# Designing a minibinder against a Gordonia DUF3263 protein

The only tryptophan in this target, a DUF3263 domain-containing protein from Gordonia, sits in a helix just before a glycine-rich loop. A 94-residue minibinder was modelled against that site, and a script changed it a residue at a time, always working from the best design so far, the parent sequence. All structures and rankings here are predictions, untested by experiment.

Target (possibly one domain of the protein): MARSATVGHADELIRFARAWAPFGGPGDEVFVTFGVGQAEFYQRVMSALATNSGGLPVCEAADLQRHCRRQLALLRAGARPSR

Starting binder: SHLTEEQKRRVLEIIDEVYGEKPGVDPRDIEELRRAAEEAFEVIDRARSREEVERAAFEFRKRSYYVRRKYGIDARDPRVYSKLVELKDILLGQ

Folding the sequences together gives this model.
């Protein structure tokens, strides 16, 4: 039996982040989907990308990582939460 | 991929419970959410791939998120949260 649950979770995080990125991020849909806040979500996505890019091309993985860092910076700056 | 009539009815019930029972929500916004859900049902029923199911659910979730922001409906409220999770699970096939 493969470790599909661990791989599947990392893939799910990455797919979700990719789907919502063009719209500025998922907002509270992160909480509905994963039970965590936005900051922790983006940290998990970056960790998943660093460990396993989920089969993404290098440029797409780099773009998503940059997006996550931007969102984290906005959240930590005390600006309005990302929508 | 197919949703049962019971599942569709439950999604519409959740929309009424989360949005329709909150004082001050414009009934027009609720009707638009119900319409968006019915559109998603049709796409999901005809979907041939997981991607198509996820896209249909995504379109509804964008609209529902916007309505929650408009009226200050808090997804962290346990009663709201559990219903939103159930709705998501129905659309995505759990």
């Amino acid at each position: 039996m493969a470790r599909s649950a661990t791989v599947g979770h990392a893939d799910e995080l990455i797919r979700f982040a990719r789907a919502w990125a063009p719209f500025g991020g998922p907002g509270d849909e992160v909480f509905v989907t994963f039970g965590v806040g936005q900051a922790e979500f983006y940290q998990r996505v970056m960790s998943a990308l660093a460990t396993n890019s989920g089969g993404l091309p290098v440029c797409e993985a780099a773009d998503l990582q940059r997006h996550c860092r931007r969102q984290l910076a906005l959240l930590r700056a005390g600006a309005r939460p990302s929508r | 991929s197919h949703l049962t009539e019971e599942q569709k009815r439950r999604v519409l019930e959740i929309i009424d419970e989360v949005y329709g029972e909150k004082p001050g929500v414009d009934p027009r916004d609720i009707e638009e959410l119900r319409r968006a859900a019915e559109e998603a049902f049709e796409v999901i029923d005809r979907a041939r791939s997981r991607e198509e199911v996820e896209r249909a659910a995504f379109e509804f979730r964008k609209r529902s998120y916007y309505v929650r922001r408009k009226y200050g409906i808090d997804a962290r409220d346990p009663r709201v949260y559990s219903k939103l999770v159930e709705l998501k699970d129905i659309l995505l096939g759990q």

Binder helix 3 lay across target W20, nearby F23 and the acidic pair D28 and E29. The following loop and helix 4 reached target F31 and V32.

## F58I

F58I, in binder helix 3, ranked higher and became the parent sequence. Isoleucine touched target A19, W20 and F23, just as phenylalanine had. The smaller, branched side chain may have fitted this hydrophobic patch more comfortably.

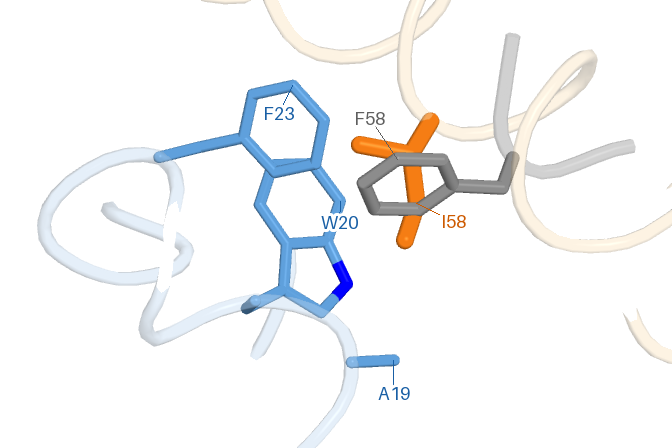
F58I beside target A19, W20 and F23, with the old side chain gray, the new one orange and the target's residues blue. In every panel, a dashed line is a polar contact in that particular model; a bond that most other predictions lack is treated as absent in the text.

## K88R

With K88R in helix 4, the design ranked far lower. Lysine had rested against target V32, but the arginine version could not be placed confidently. The charge was unchanged, so arginine's broader tip may have been the problem.

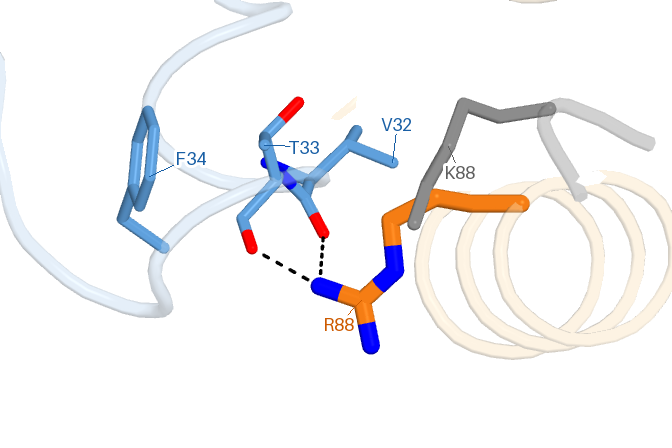
K88R with target V32, T33 and F34.

## Y81Q

Y81Q made binding much less likely, by the model. This helix 4 tyrosine had covered target F31 and V32, and glutamine left no reliable complex. A flexible, polar side chain was probably a poor substitute for a ring on that greasy surface.

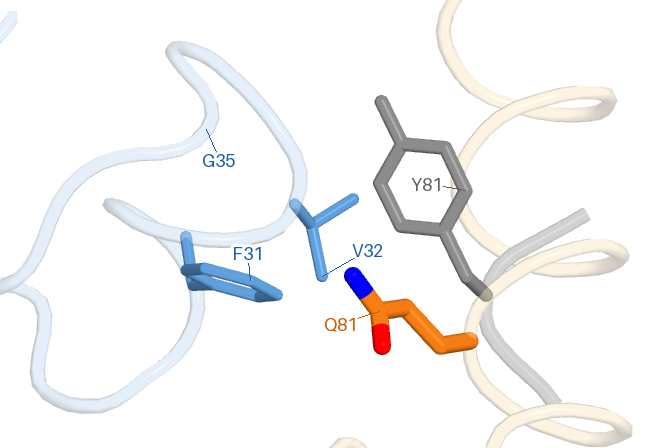
Y81Q with target F31, V32 and G35.

## R61N

R61N ranked far below the parent sequence, with no dependable binding arrangement. From helix 3, arginine had lain against target W20 and E29, formed a salt bridge with E29 and hydrogen-bonded to T33. Short, neutral asparagine presumably lacked both the reach and the charge.

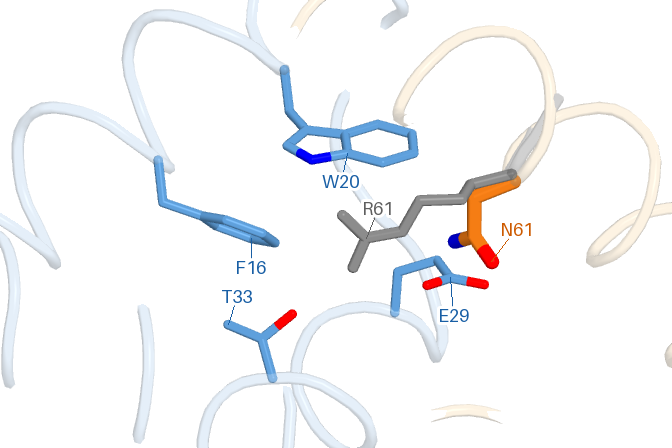
R61N, laid onto the earlier design's pose, with target F16, W20, E29 and T33.

## R68Y

The ranking fell sharply with R68Y. This helix 3 arginine had formed salt bridges with target D28 and E29. Tyrosine cannot balance those acids, which may explain why the model found no convincing placement.

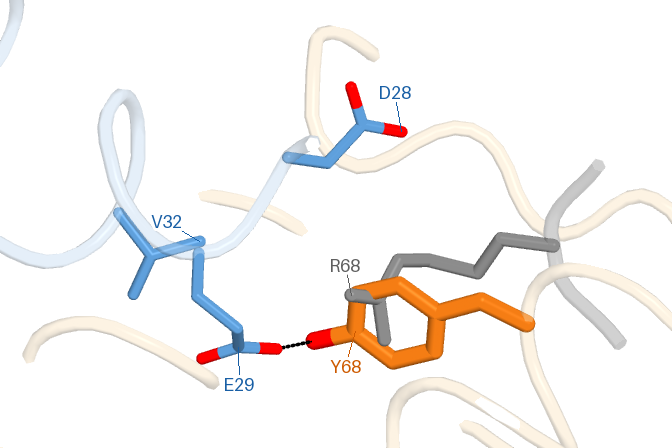
R68Y with target D28, E29 and V32.

## L84N

L84N, in helix 4, ranked about level with the parent sequence and was not kept. Asparagine touched target V32, as leucine had, so a polar residue seemed tolerable here.

Elsewhere, binder E51 paired with target R15, and binder R61 hydrogen-bonded to the backbone of target E29. However, binder Y65 lost target G27 and D28, while binder E54 neared the like-charged target E12. These shifts may have cancelled out.

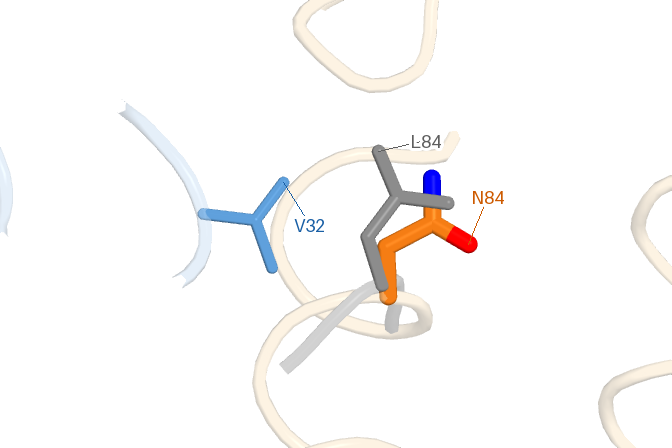
L84N with target V32.

## A75S

A75S, in the loop after helix 3, ranked lower. Alanine had nestled against target D28, whereas serine hydrogen-bonded to it. A hydroxyl must shed water to make such a bond, so it may have offered less than the simple methyl contact.

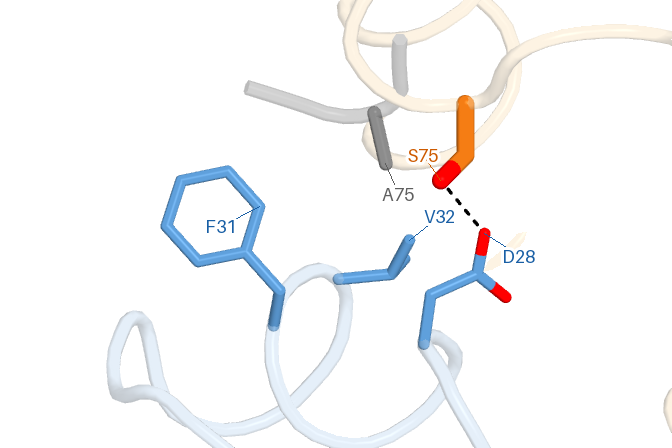
A75S with target D28, F31 and V32.

## L84Y

By the model, L84Y was less likely to bind. Tyrosine kept leucine's contact with target V32, and binder R61 gained a hydrogen bond to the target's E29 backbone. Binder Y65 traded target D28 for F23, and binder E54 approached target E12. Similar shifts had accompanied L84N, so the contacts do not clearly explain the drop.

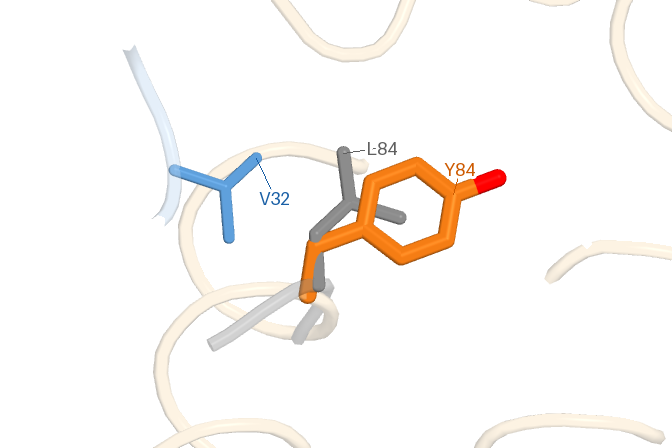
L84Y with target V32.

## S64K

S64K lowered the ranking. This helix 3 serine had only grazed target E29, and lysine formed a salt bridge with it. Meanwhile binder R61 stopped lying against E29, binder Y65 moved from target D28 to E29, and binder D74 came near the like-charged D28. The new bridge may have disturbed an acidic patch that was already well served.

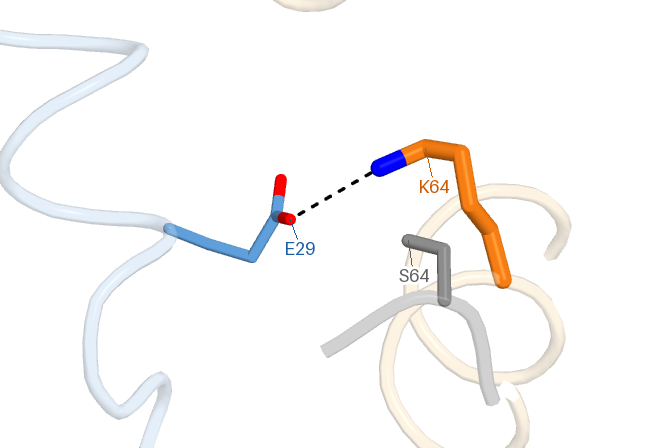
S64K with target E29.

## Y65H

The Y65H design ranked below the parent sequence. In helix 3, tyrosine had lain over target G27 and D28. Histidine touched target W20 and G27 and hydrogen-bonded to D28, while binder E54 drew near target E12. The smaller ring may have covered this surface less well.

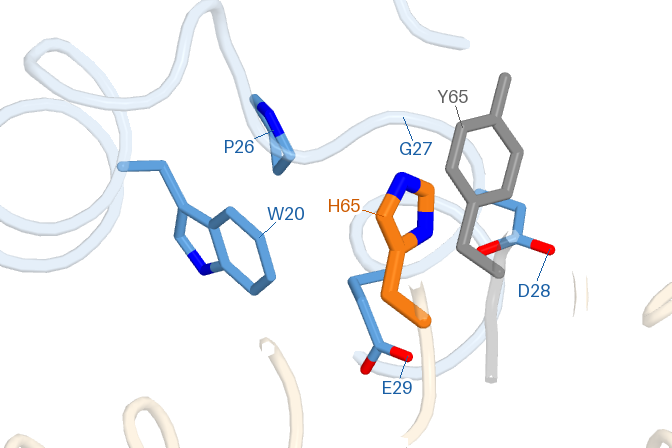
Y65H with target W20, P26, G27, D28 and E29.

## Y65N

Y65N was far less likely to bind, according to the model. Tyrosine's fit over target G27 and D28 gave way to an uncertain complex. Since histidine had cost less, a flat ring seemed valuable here.

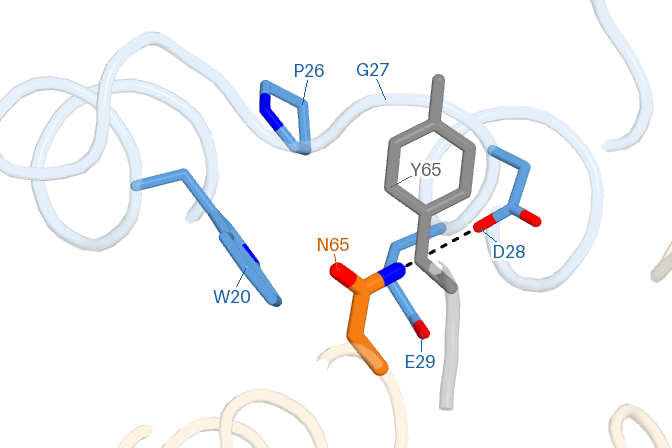
Y65N with target W20, P26, G27, D28 and E29.

## R68M

R68M ranked much lower, and its position on the target could not be trusted. Methionine is long and flexible like arginine, but cannot form its salt bridges with target D28 and E29. Length alone was apparently not enough.

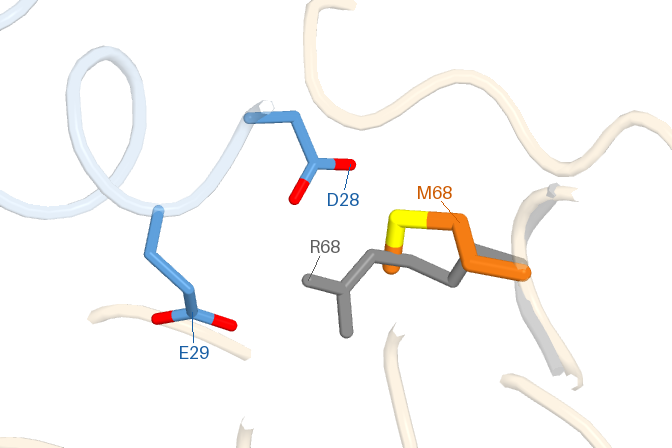
R68M, laid onto the earlier design's pose, with target D28 and E29.

## A75M

A75M came out lower in the ranking. Methionine kept alanine's contact with target D28 and reached V32, while binder R61 gained a hydrogen bond to the target's E29 backbone. But binder R76 lost target F31, and binder Y81 lost V32. Together with A75S, this suggested little room for anything beyond alanine.

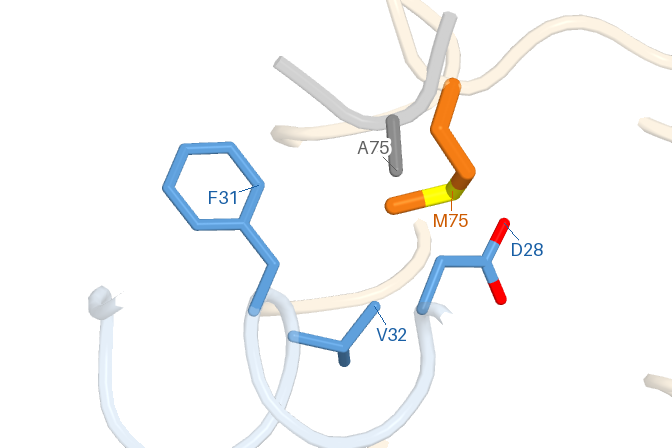
A75M with target D28, F31 and V32.

## Y65F

The model rated Y65F less likely to bind. Phenylalanine kept target G27 but exchanged D28 for W20 and E29. Binder E51 paired with target R15, while binder E54 neared target E12. Only a hydroxyl had been removed, so tyrosine's ring and polar tip may both help it sit over D28.

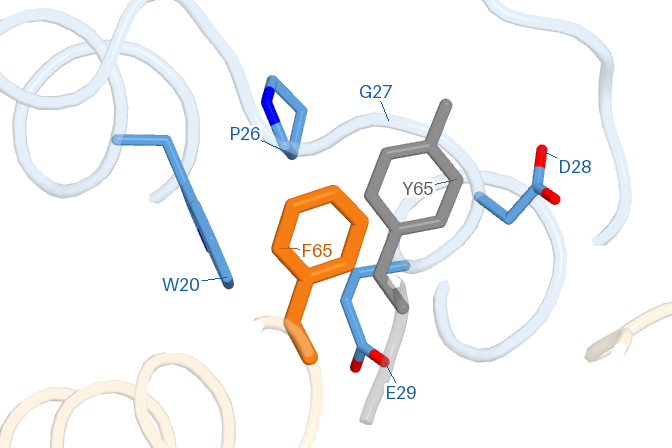
Y65F with target W20, P26, G27, D28 and E29.

## L84A

L84A probably ranked lower, though the result was uncertain. Alanine still touched target V32, perhaps covering less of it than leucine had.

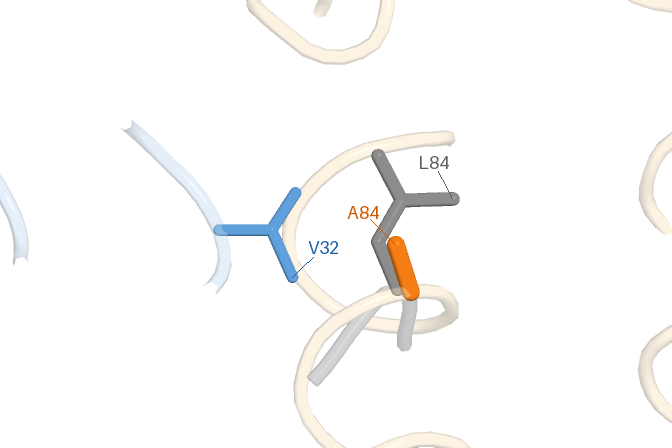
L84A with target V32.

## E51D

E51D, in helix 3, ranked higher and joined F58I in the parent sequence. Neither glutamate nor the shorter aspartate held a consistent contact with the target, so the contacts leave this gain unexplained.

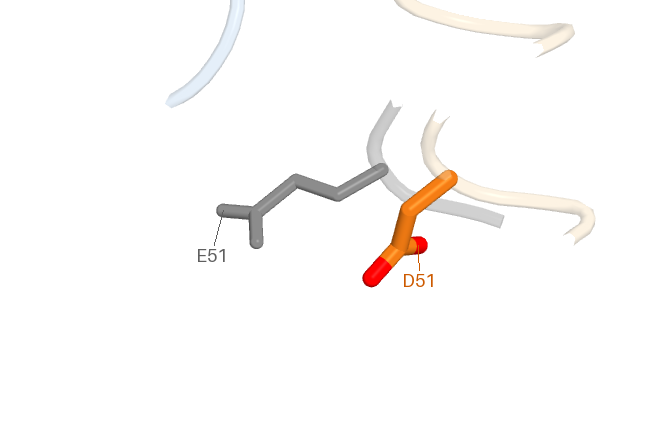
E51D, with no target residue close enough to be drawn.

## E59W

E59W made binding more likely, by the model, and was carried forward. This helix 3 glutamate had already touched target F23, and tryptophan probably gave that ring a broader, more hydrophobic partner. Binder K62 also gained hydrogen bonds to the target backbone at F23 and G25, and binder D51 now formed a salt bridge with target R15.

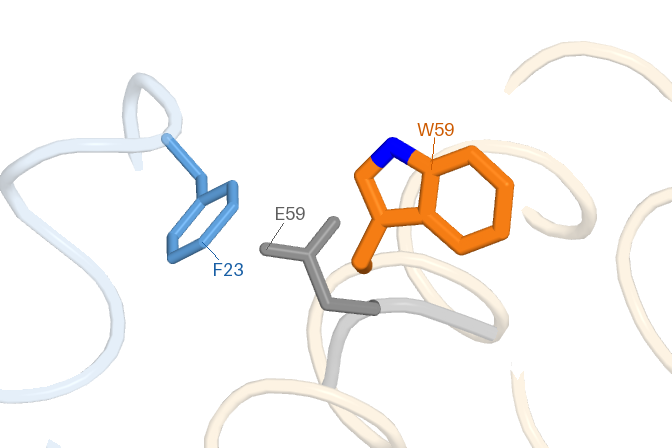
E59W with target F23.

## R68H

R68H ranked far lower than the parent sequence, with no credible placement. Histidine is shorter than arginine and mostly uncharged at neutral pH. Like tyrosine and methionine, it probably could not replace the salt bridges to target D28 and E29.

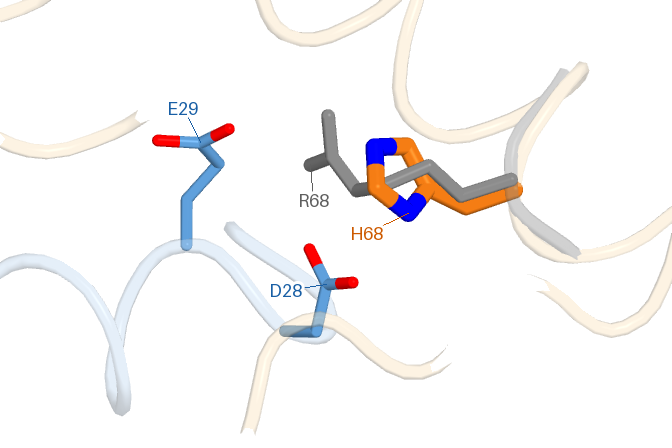
R68H, laid onto the earlier design's pose, with target D28 and E29.

## The resulting binder

The best design combined F58I, E51D and E59W, all in helix 3. It ranked far higher than the start, and its interface was predicted with confidence.

Final binder: SHLTEEQKRRVLEIIDEVYGEKPGVDPRDIEELRRAAEEAFEVIDRARSRDEVERAAIWFRKRSYYVRRKYGIDARDPRVYSKLVELKDILLGQ

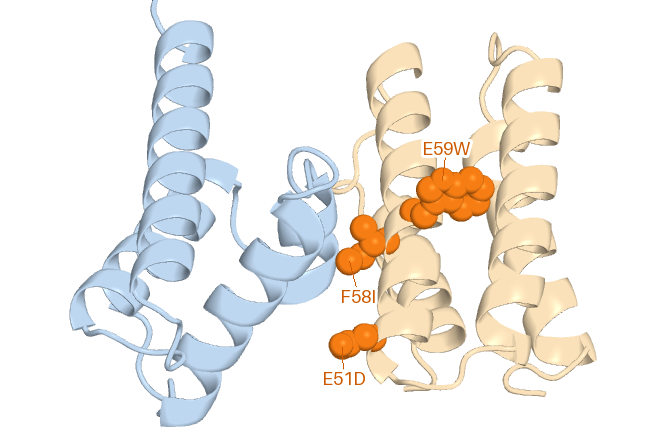
The whole final complex, with the target pale blue, the binder pale orange and the side chains that differ from the start as orange spheres.

## What this target wants from a binder

The predictions favored arginines at binder positions 61 and 68, facing the target's acidic D28 and E29 patch. They also favored hydrophobic cover for target A19, W20 and F23, with binder I58 touching all three and W59 beside F23. Binder K62 added backbone hydrogen bonds, while acidic D51 and E54 paired with target R15.

Tyrosine was preferred at binder position 65, over target G27 and D28, and at 81, against F31 and V32. Alanine suited binder position 75, and lysine suited 88. Position 84 was more forgiving, accepting leucine or asparagine.

The modelled results argued against removing either arginine's charge, replacing either tyrosine with a polar amide, enlarging position 75, or using lysine at 64, tyrosine at 84 or arginine at 88. A new hydrogen bond or salt bridge did not by itself make a design rank higher.